The surface that this binder covered on large ribosomal subunit protein uL11 ran from a group of strands, which displayed a tryptophan and a lysine, across a proline-containing loop to a cluster of helices with both hydrophobic and charged side chains. The binder was a helical miniprotein of 94 residues. All structures and binding effects described here were computed, not measured.

Target sequence: MAKKKAISWIKLQVPAAQAAPGAKIGQALGPHGVSGPQFVKEFNERTAKMEPGIVVPVIITVYSDKSFSFIVKTPPASILIKKAIGIESGSKKSNTDKVGTISKEKLMEIVRIKMPDLNAKSESAAFKIISGSARSMGVEVEK

Starting binder: NEEVKRRINELDQEFYQMIYDYEEAGIEDKKENMRVIRRIMRKLRKMVKELQKMLAKMEDPEVAYMLYSAIGDMAITRGELAIKDEELEAALHQ

Here is the predicted structure of the unmutated complex.
């Protein structure tokens, strides 16, 4: 039995329990030889107990033997931060200004949501990590 | 904007490959591990800066979302590696 090696990664946003074979999934998976219908079946089964339609990030790993695996992550910190401050999508006209401000309390809520995905052992360390992500987006952390 | 999307995907692939290679290497020597971590962190900083420059001038909401997502993920991983570096340094000094 040969040891398989990861050769590429596919990043998708997929609605839980409601993935469907279609152009978006097919175009993302086809060039890598990954079966869209098979992914959809496995994804929907794994996310069957989640709130239907909630969009979650998926990282699909493609291996040298053409097999794949995937992990379903908690929502990206960037999305949670934007939702908390009410910003929907990219800014216009500004390249240096702050996009918004988030309270410490709201940021800590995001930390708790993201804890399963982080390699931090404490909420204090996780808070530093998520604060850094917020600042990378142009979001200030309010005291 | 197809050019920017292509570049974002390239950076994402470099990001995942770099982390995969690091984890597969299983570096046992603490000093070597710290050197590799610091090299990865420097590369992530440069990648984030490139993405931020694209974001500053980006008007397309779909592409801006992709940029925000990539920047956030890379910044999180850089923060996680920084904590690992601190832990390794502390272990060396006992």
């Amino acid at each position: 039995m040969a040891k398989k090696k990861a050769i590429s990664w596919i990043k998708l946003q997929v609605p839980a329990a409601q993935a469907a074979p279609g152009a978006k999934i097919g175009q993302a998976l086809g060039p890598h030889g990954v079966s869209g219908p098979q992914f959809v079946k496995e994804f929907n089964e794994r996310t069957a107990k989640m709130e239907p339609g909630i969009v979650v990030p998926v990282i699909i790993t493609v291996y040298s033997d053409k097999s794949f695996s995937f992990i379903v992550k908690t929502p990206p910190a960037s999305i949670l931060i934007k939702k908390a401050i009410g910003i929907e999508s990219g800014s216009k006209k500004s390249n240096t200004d702050k996009v918004g401000t988030i309270s410490k309390e709201k940021l800590m809520e995001i930390v708790r949501i993201k804890m399963p995905d982080l390699n931090a052992k404490s909420e204090s360390a996780a808070f530093k990590i998520i604060s850094g992500s917020a600042r990378s987006m142009g979001v200030e952390v309010e005291k | 904007n197809e050019e920017v999307k292509r570049r974002i995907n390239e950076l994402d692939q470099e990001f995942y490959q770099m982390i995969y290679d690091y984890e597969e290497a299983g570096i046992e020597d603490k000093k070597e591990n710290m050197r590799v971590i610091r090299r990865i962190m420097r590369k992530l900083r440069k990648m984030v800066k490139e993405l931020q420059k694209m974001l500053a001038k980006m008007e397309d909401p779909e592409v801006a979302y992709m940029l925000y997502s990539a920047i956030g993920d890379m910044a999180i991983t850089r923060g996680e590696l920084a904590i690992k570096d601190e832990e390794l340094e502390a272990a060396l000094h006992q």

In the starting model, binder helix 1 laid Gln13, Tyr16, Gln17 and Tyr20 against target Trp9. On binder helix 3, Ser69 and Asp73 engaged target Lys11, while Ile76 and Ile83 covered target Ile129. Each trial was compared with the working design, the best sequence up to that point.

Trial 1 combined Arg35Lys in helix 2 with Arg78Met in helix 3. As I read the prediction, the pair was a loss for binding. Neither arginine had touched the target consistently, and the variant could not be placed reliably, so the contacts offered no explanation. The starting sequence stayed.

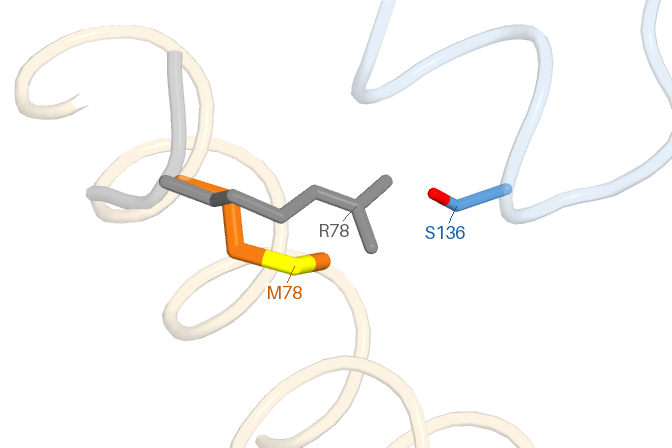
Arg78Met near target Ser136, with the old side chain in gray, the new one in orange and the target in blue. Throughout, dashed lines are the polar contacts of just the one model drawn; the text counts only contacts that most of the models share.

Trial 2 introduced Glu23Arg in helix 1 and Gln52Arg in helix 2, and my guess from the model was that they strengthened binding. Position 23 had no lasting target contact before or after, and Arg52 kept the glutamine's hydrogen bond to the backbone of target Ser136. Elsewhere, binder Tyr68 gained packing against target Ser78. This trial alone could not assign credit, and both mutations entered the working design.

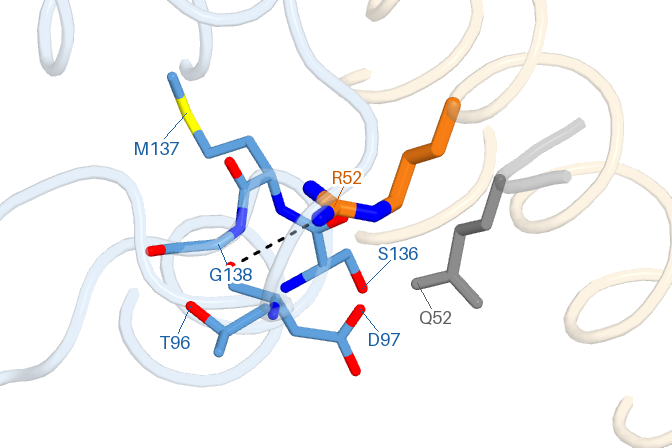
Gln52Arg beside target Asp97, Ser136 and Met137.

With Tyr20Glu and Arg23Glu in trial 3, the modelled complex seemed more loosely bound. Tyr20 had rested against target Lys5, Ala6 and Trp9 and hydrogen-bonded to the Ala6 backbone. Glutamate still reached Ala6 and Trp9, but its carboxylate could not donate a hydrogen bond as a hydroxyl can. The reversion at position 23 may also have contributed, and neither change was kept.

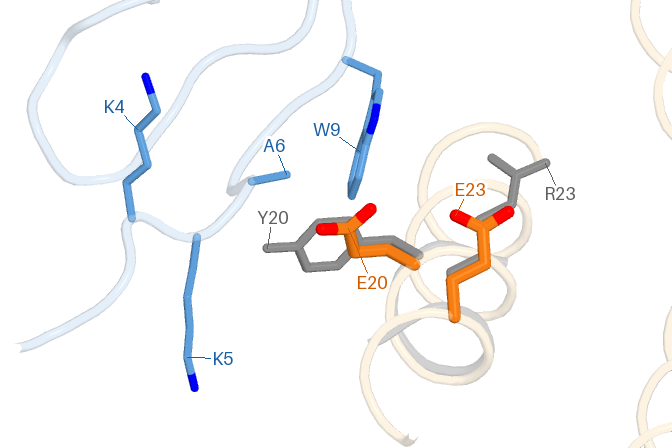
Tyr20Glu and Arg23Glu with target Lys5, Ala6 and Trp9.

Trial 4 made Tyr20Val alone, a predicted loss for binding. The short, branched valine touched only target Trp9, giving up Lys5, Ala6 and the backbone hydrogen bond. This suggested that hydrophobicity was not enough here, and that tyrosine's reach and hydroxyl suited the adjoining target loop. Tyr20 stayed.

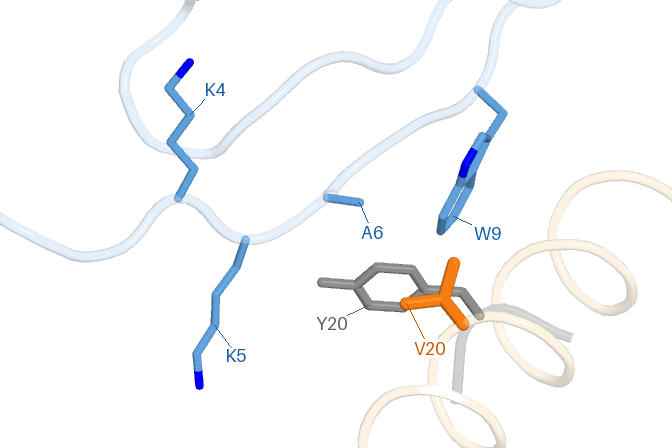
Tyr20Val with target Lys5, Ala6 and Trp9.

The reversion Arg52Gln in trial 5 was expected to leave binding about unchanged. Either side chain hydrogen-bonded to the backbone of target Ser136. By elimination, Arg23 became the likelier source of the gain in trial 2, although no direct contact explained it. The working design retained Arg52.

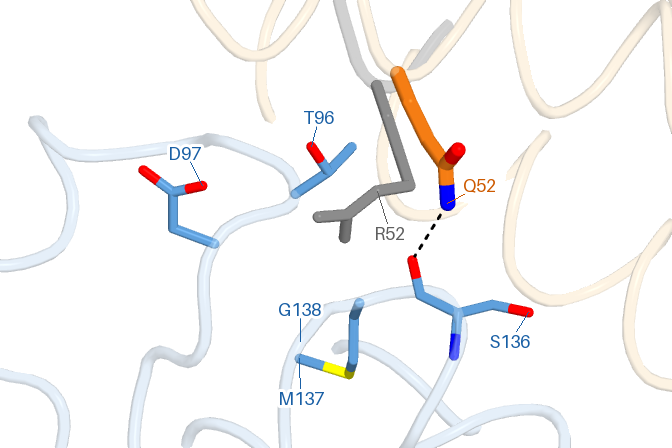
Arg52Gln beside target Asp97, Ser136 and Met137.

With Gln17Met in helix 1 and Ala75Val in helix 3, the computed complex of trial 6 seemed more tightly bound. Methionine lay against target Trp9 as glutamine had, offering the ring a less polar partner. Valine kept alanine's contact with target Ser133 and also reached Ser136. Binder Tyr16 and Arg52 gained hydrogen bonds to target Lys11 and Ser136, respectively, while binder Tyr65 lost one to target Gln13 and binder Tyr68 left target Met137. Better packing at either mutated site could have been responsible, and both mutations were carried forward.

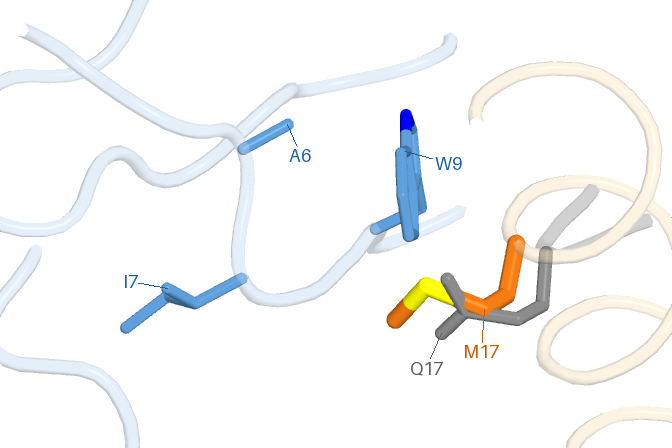
Gln17Met near target Ala6, Ile7 and Trp9.

Trial 7 paired Asp73Leu with Ile76Phe, which I read as a large predicted loss. Asp73 had formed salt bridges with target Lys11 and Lys73, and Ile76 had nestled against target Leu118, Ile129 and Ile130. No trustworthy arrangement emerged for the variant. Removing the charge or crowding the hydrophobic patch with a rigid ring were both plausible causes, and the pair was dropped.

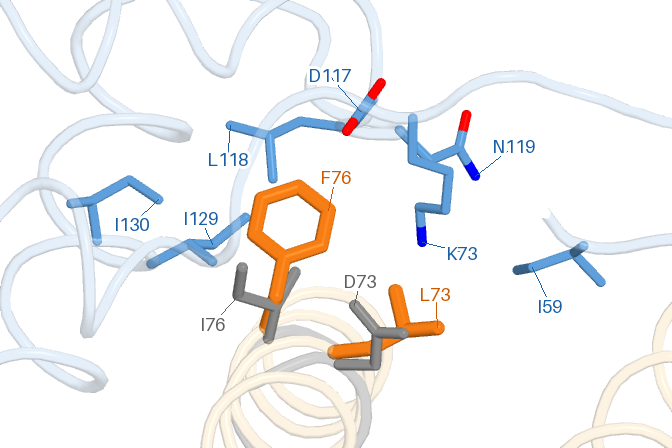
Ile76Phe and Asp73Leu laid onto the earlier design's pose, near target Lys73, Leu118, Ile129 and Ile130.

In trial 8, Gln13Thr and Tyr20Leu were predicted to weaken binding greatly. The original side chains had hydrogen-bonded to the target backbone at Trp9 and Ala6, respectively. Threonine is shorter than glutamine and leucine has no hydroxyl, so both anchors may have gone, though the variant's position was too uncertain to tell. Neither mutation was adopted.

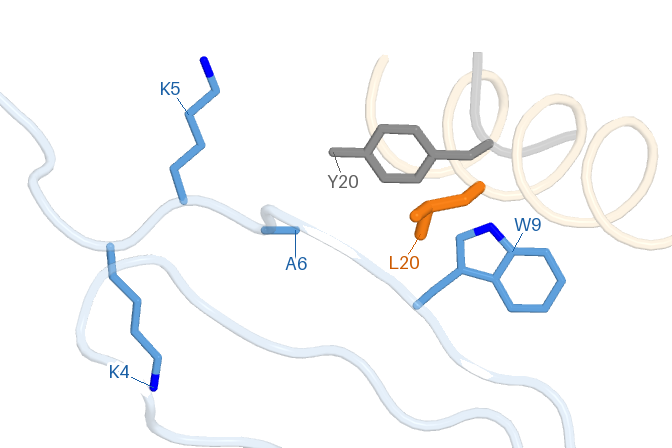
Tyr20Leu near target Lys5, Ala6 and Trp9.

With Tyr68Ser in trial 9, the modelled complex seemed about as tightly bound as before. This helix 3 tyrosine had covered target Ser78, Ile79 and Lys82 and hydrogen-bonded to that lysine, whereas serine only grazed target Pro76 and Ser78. Binder Tyr16 also lost its hydrogen bond and packing with target Lys11. These contacts apparently added little on balance, but without a gain Tyr68 remained.

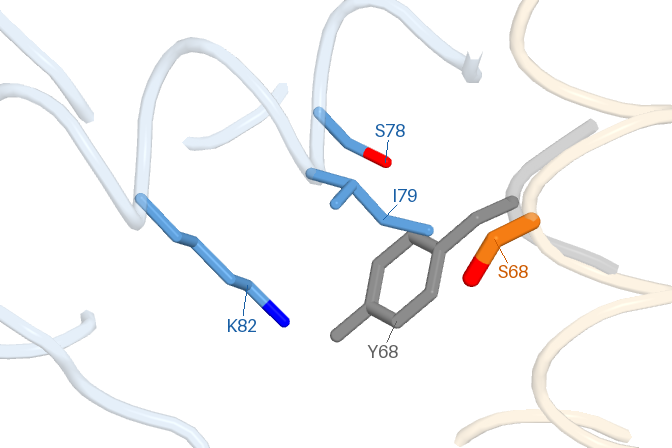
Tyr68Ser facing target Ser78, Ile79 and Lys82.

Trial 10, Met17His with Tyr68Gln, was a non-event for predicted binding. Histidine preserved the packing against target Trp9, glutamine merely brushed the surface that Tyr68 had covered, and binder Tyr16 again let go of target Lys11. Position 68 once more looked tolerant, and a ring seemed acceptable at 17. The working design was unchanged.

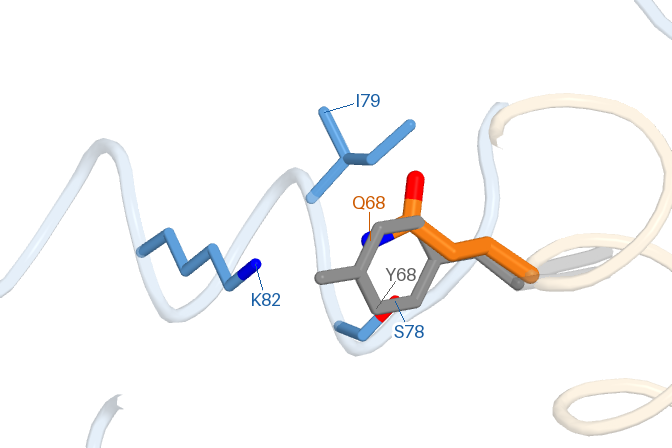
Tyr68Gln facing target Ser78, Ile79 and Lys82.

Trial 11 made Asp12Ser in helix 1, and my guess from the model was that it sharply weakened binding. Aspartate had formed a salt bridge with target Lys11, while the short, neutral serine found no stable partner. The contacts between binder Tyr16 and that lysine also vanished, but losing them had been tolerated in trials 9 and 10, so the missing negative charge was the likelier cause. Asp12 stayed.

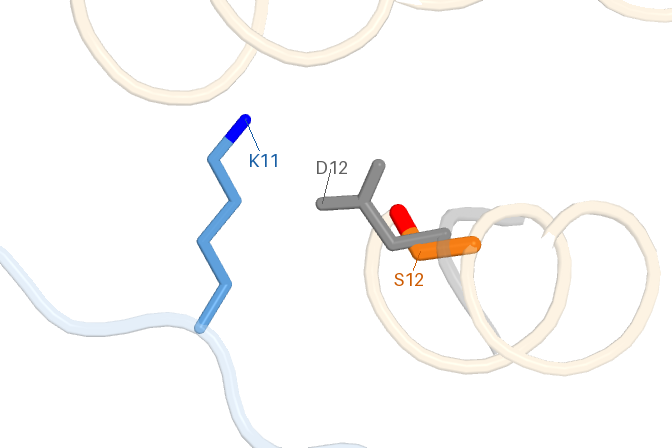
Asp12Ser opposite target Lys11.

With Tyr65Phe in trial 12, the predicted complex seemed looser. This helix 3 mutation removed only a hydroxyl. The ring still met target Gln13, Pro76 and Ile79, but lost both its packing against target Val55 and its hydrogen bond to that residue's backbone. The hydroxyl thus appeared to be a useful tether to the strand, and tyrosine was retained.

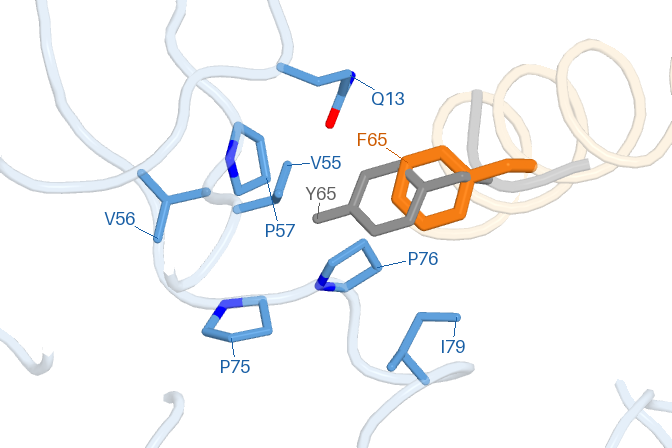
Tyr65Phe among target Gln13, Val55, Pro76 and Ile79.

Trial 13 joined Gln13Met to Glu80Leu, a large loss for computed binding. Gln13 had hydrogen-bonded to the backbone of target Trp9. Glu80, on helix 3, had done likewise at target Asn119 while leaning on that residue and target Ile129. Nonpolar replacements would be unlikely to reproduce those bonds, but the model settled on no dependable placement, and neither change could be blamed alone. Both were discarded.

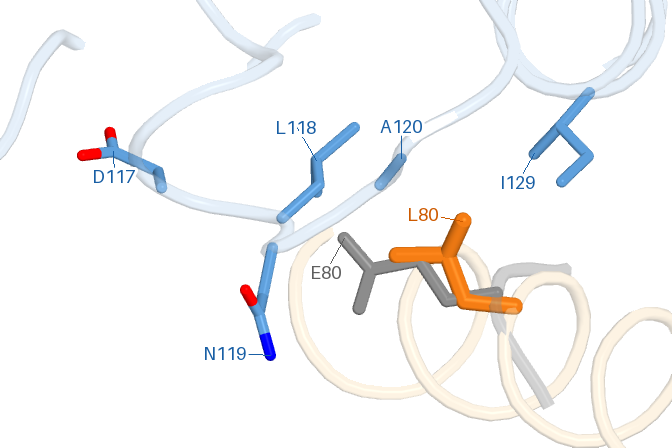
Glu80Leu near target Leu118, Asn119 and Ile129.

Tyr16Trp, in trial 14, was expected to weaken binding greatly. Tryptophan still touched target Trp9 and Ile59 but lost tyrosine's packing and hydrogen bond with target Lys11, while binder Gln13 gained a hydrogen bond to target Ser8. Since those Lys11 contacts had seemed dispensable earlier, they did not explain so large an effect. The bulkier ring may have fitted the strand surface poorly, and Tyr16 was kept.

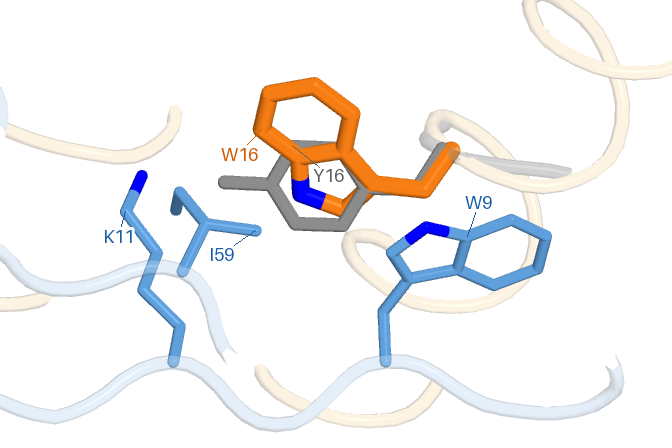
Tyr16Trp against target Trp9, Lys11 and Ile59.

With Tyr16Ile and Ser69Tyr in trial 15, the modelled complex seemed far more loosely bound. Both original residues had hydrogen-bonded to target Lys11, and Tyr16 had also covered target Trp9 and Ile59. The variant's binding geometry was unresolved. Losing a ring at one site or forcing one into a serine's space at the other might have disturbed the fit, and the pair was set aside.

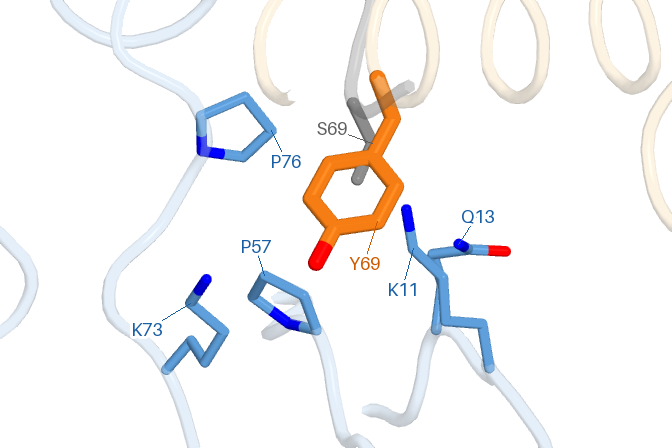
Ser69Tyr near target Lys11, Gln13, Pro57 and Lys73.

Trial 16 brought Met17Asn together with Ala70Gln in helix 3, to my eye a heavy predicted loss. The shorter, polar asparagine hardly reached target Trp9, while position 70 only skimmed target Lys11 before and after. Binder Asp12 and Tyr16 both lost their hold on that lysine. Poorer coverage of the tryptophan may have loosened helix 1, although the larger residue at 70 could have contributed. Neither mutation was kept.

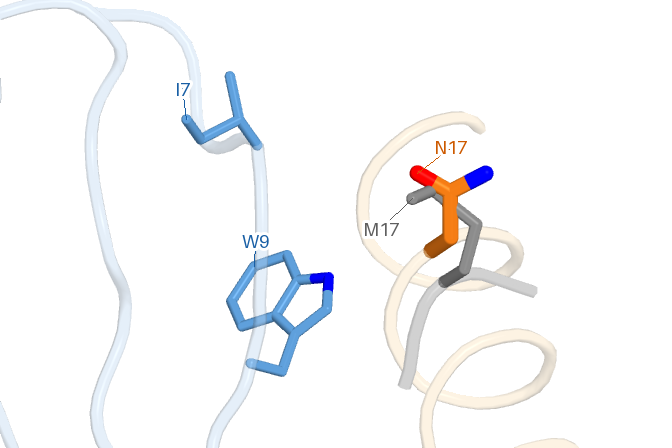
Met17Asn beside target Ile7 and Trp9.

In trial 17, Asp12Ala and Ile76Arg were predicted to weaken binding severely. Alanine removed the charge that had paired with target Lys11, and arginine put a charge where isoleucine had met target Leu118, Ile129 and Ile130. Either could have been costly, though the variant was not positioned well enough to show new contacts. The working design stood.

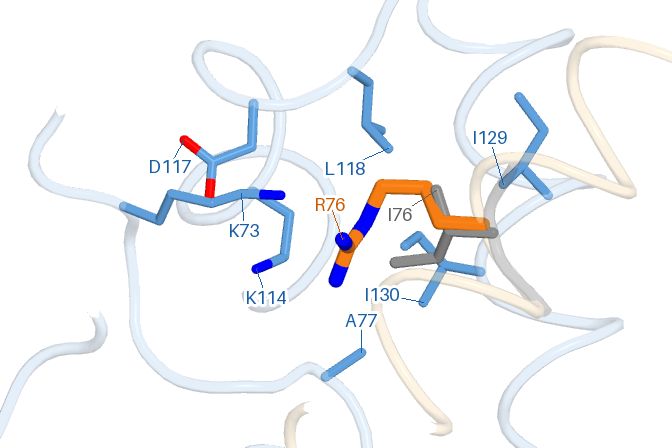
Ile76Arg laid onto the earlier design's pose, near target Lys114, Leu118, Ile129 and Ile130.

With Asp12Ser and Glu80Pro in trial 18, the computed complex seemed much looser. Asp12Ser had already been damaging alone. Proline could not replace glutamate's hydrogen bond to target Asn119 and tends to disrupt helices, but its own share was unknown, and no convincing bound arrangement was found. Both mutations were dropped.

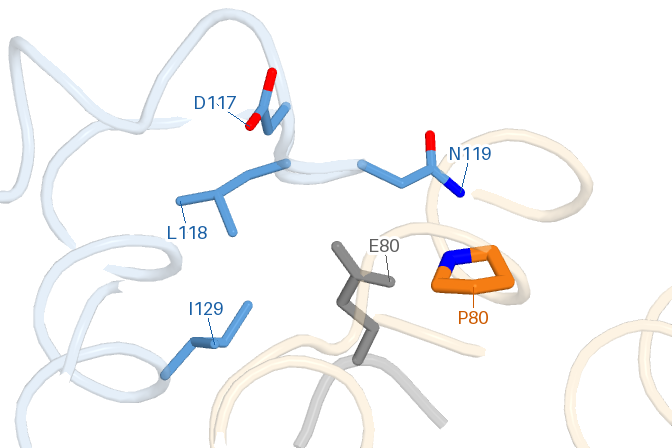
Glu80Pro laid onto the earlier design's pose, near target Leu118, Asn119 and Ile129.

Trial 19 made Gly72Asp in helix 3, and the way I saw the prediction, it was a gain for binding. Glycine had scarcely contacted target Ser133. Aspartate packed against target Pro76 and Ala77, hydrogen-bonded to the Ala77 backbone and formed a salt bridge with target Lys114. Ala77 lay at the start of a helix, where free backbone NH groups probably suited a carboxylate. Binder Tyr68 gained packing against target Pro76, and the backbone of binder Ser69 gained a hydrogen bond to target Lys11. That lysine lost its salt bridge with binder Asp12 and its packing with binder Tyr16, a cost apparently outweighed by the new contacts. The mutation was accepted.

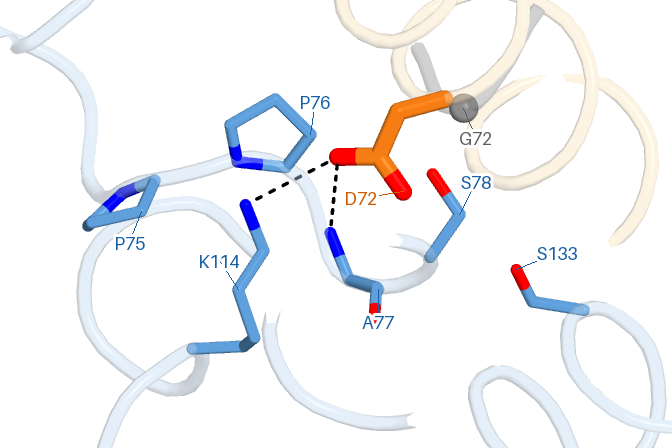
Gly72Asp among target Pro76, Ala77, Lys114 and Ser133.

The best design overall carried Gln17Met, Glu23Arg, Gln52Arg, Gly72Asp and Ala75Val. It was predicted to bind far better than the starting sequence, and its interface was modelled with confidence.

Final binder: NEEVKRRINELDQEFYMMIYDYREAGIEDKKENMRVIRRIMRKLRKMVKELRKMLAKMEDPEVAYMLYSAIDDMVITRGELAIKDEELEAALHQ

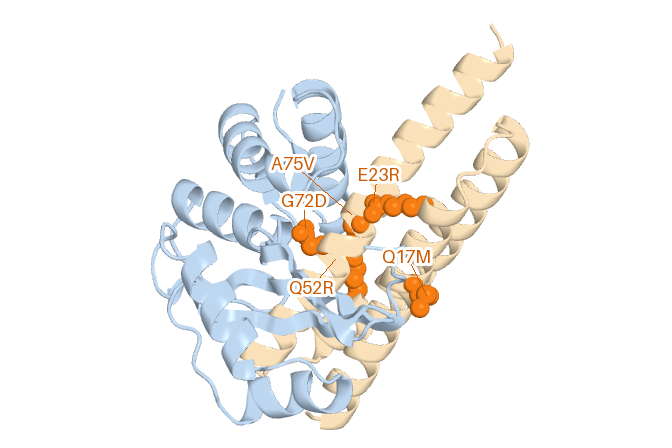
The whole final complex, with the target in pale blue, the binder in pale orange and the side chains that differ from the start as orange spheres.

Taken together, the predictions favored a binder that surrounded target Trp9, with tyrosines at binder positions 16 and 20 and a side chain able to cover the ring, such as methionine, at 17. They favored aspartate at binder positions 12 and 72, and probably 73, near the target's lysines, although the Asp12 salt bridge was absent from the final model. Hydrogen bonds to the target backbone recurred throughout, with single mutations supporting binder Tyr20, Tyr65 and Asp72, and only paired ones supporting Gln13 and Glu80. Paired mutations likewise suggested a medium-sized aliphatic residue at binder position 76, against target Leu118, Ile129 and Ile130.

Binder positions 52 and 68 tolerated the alternatives tried. The changes to avoid, according to the predictions, were removing the charge at 12, enlarging the ring at 16, shortening the side chain at 20 and deleting the hydroxyl at 65. Less certainly, they also disfavored nonpolar residues at 13, 73 and 80, a bulky ring at 69, and either a ring or a positive charge at 76.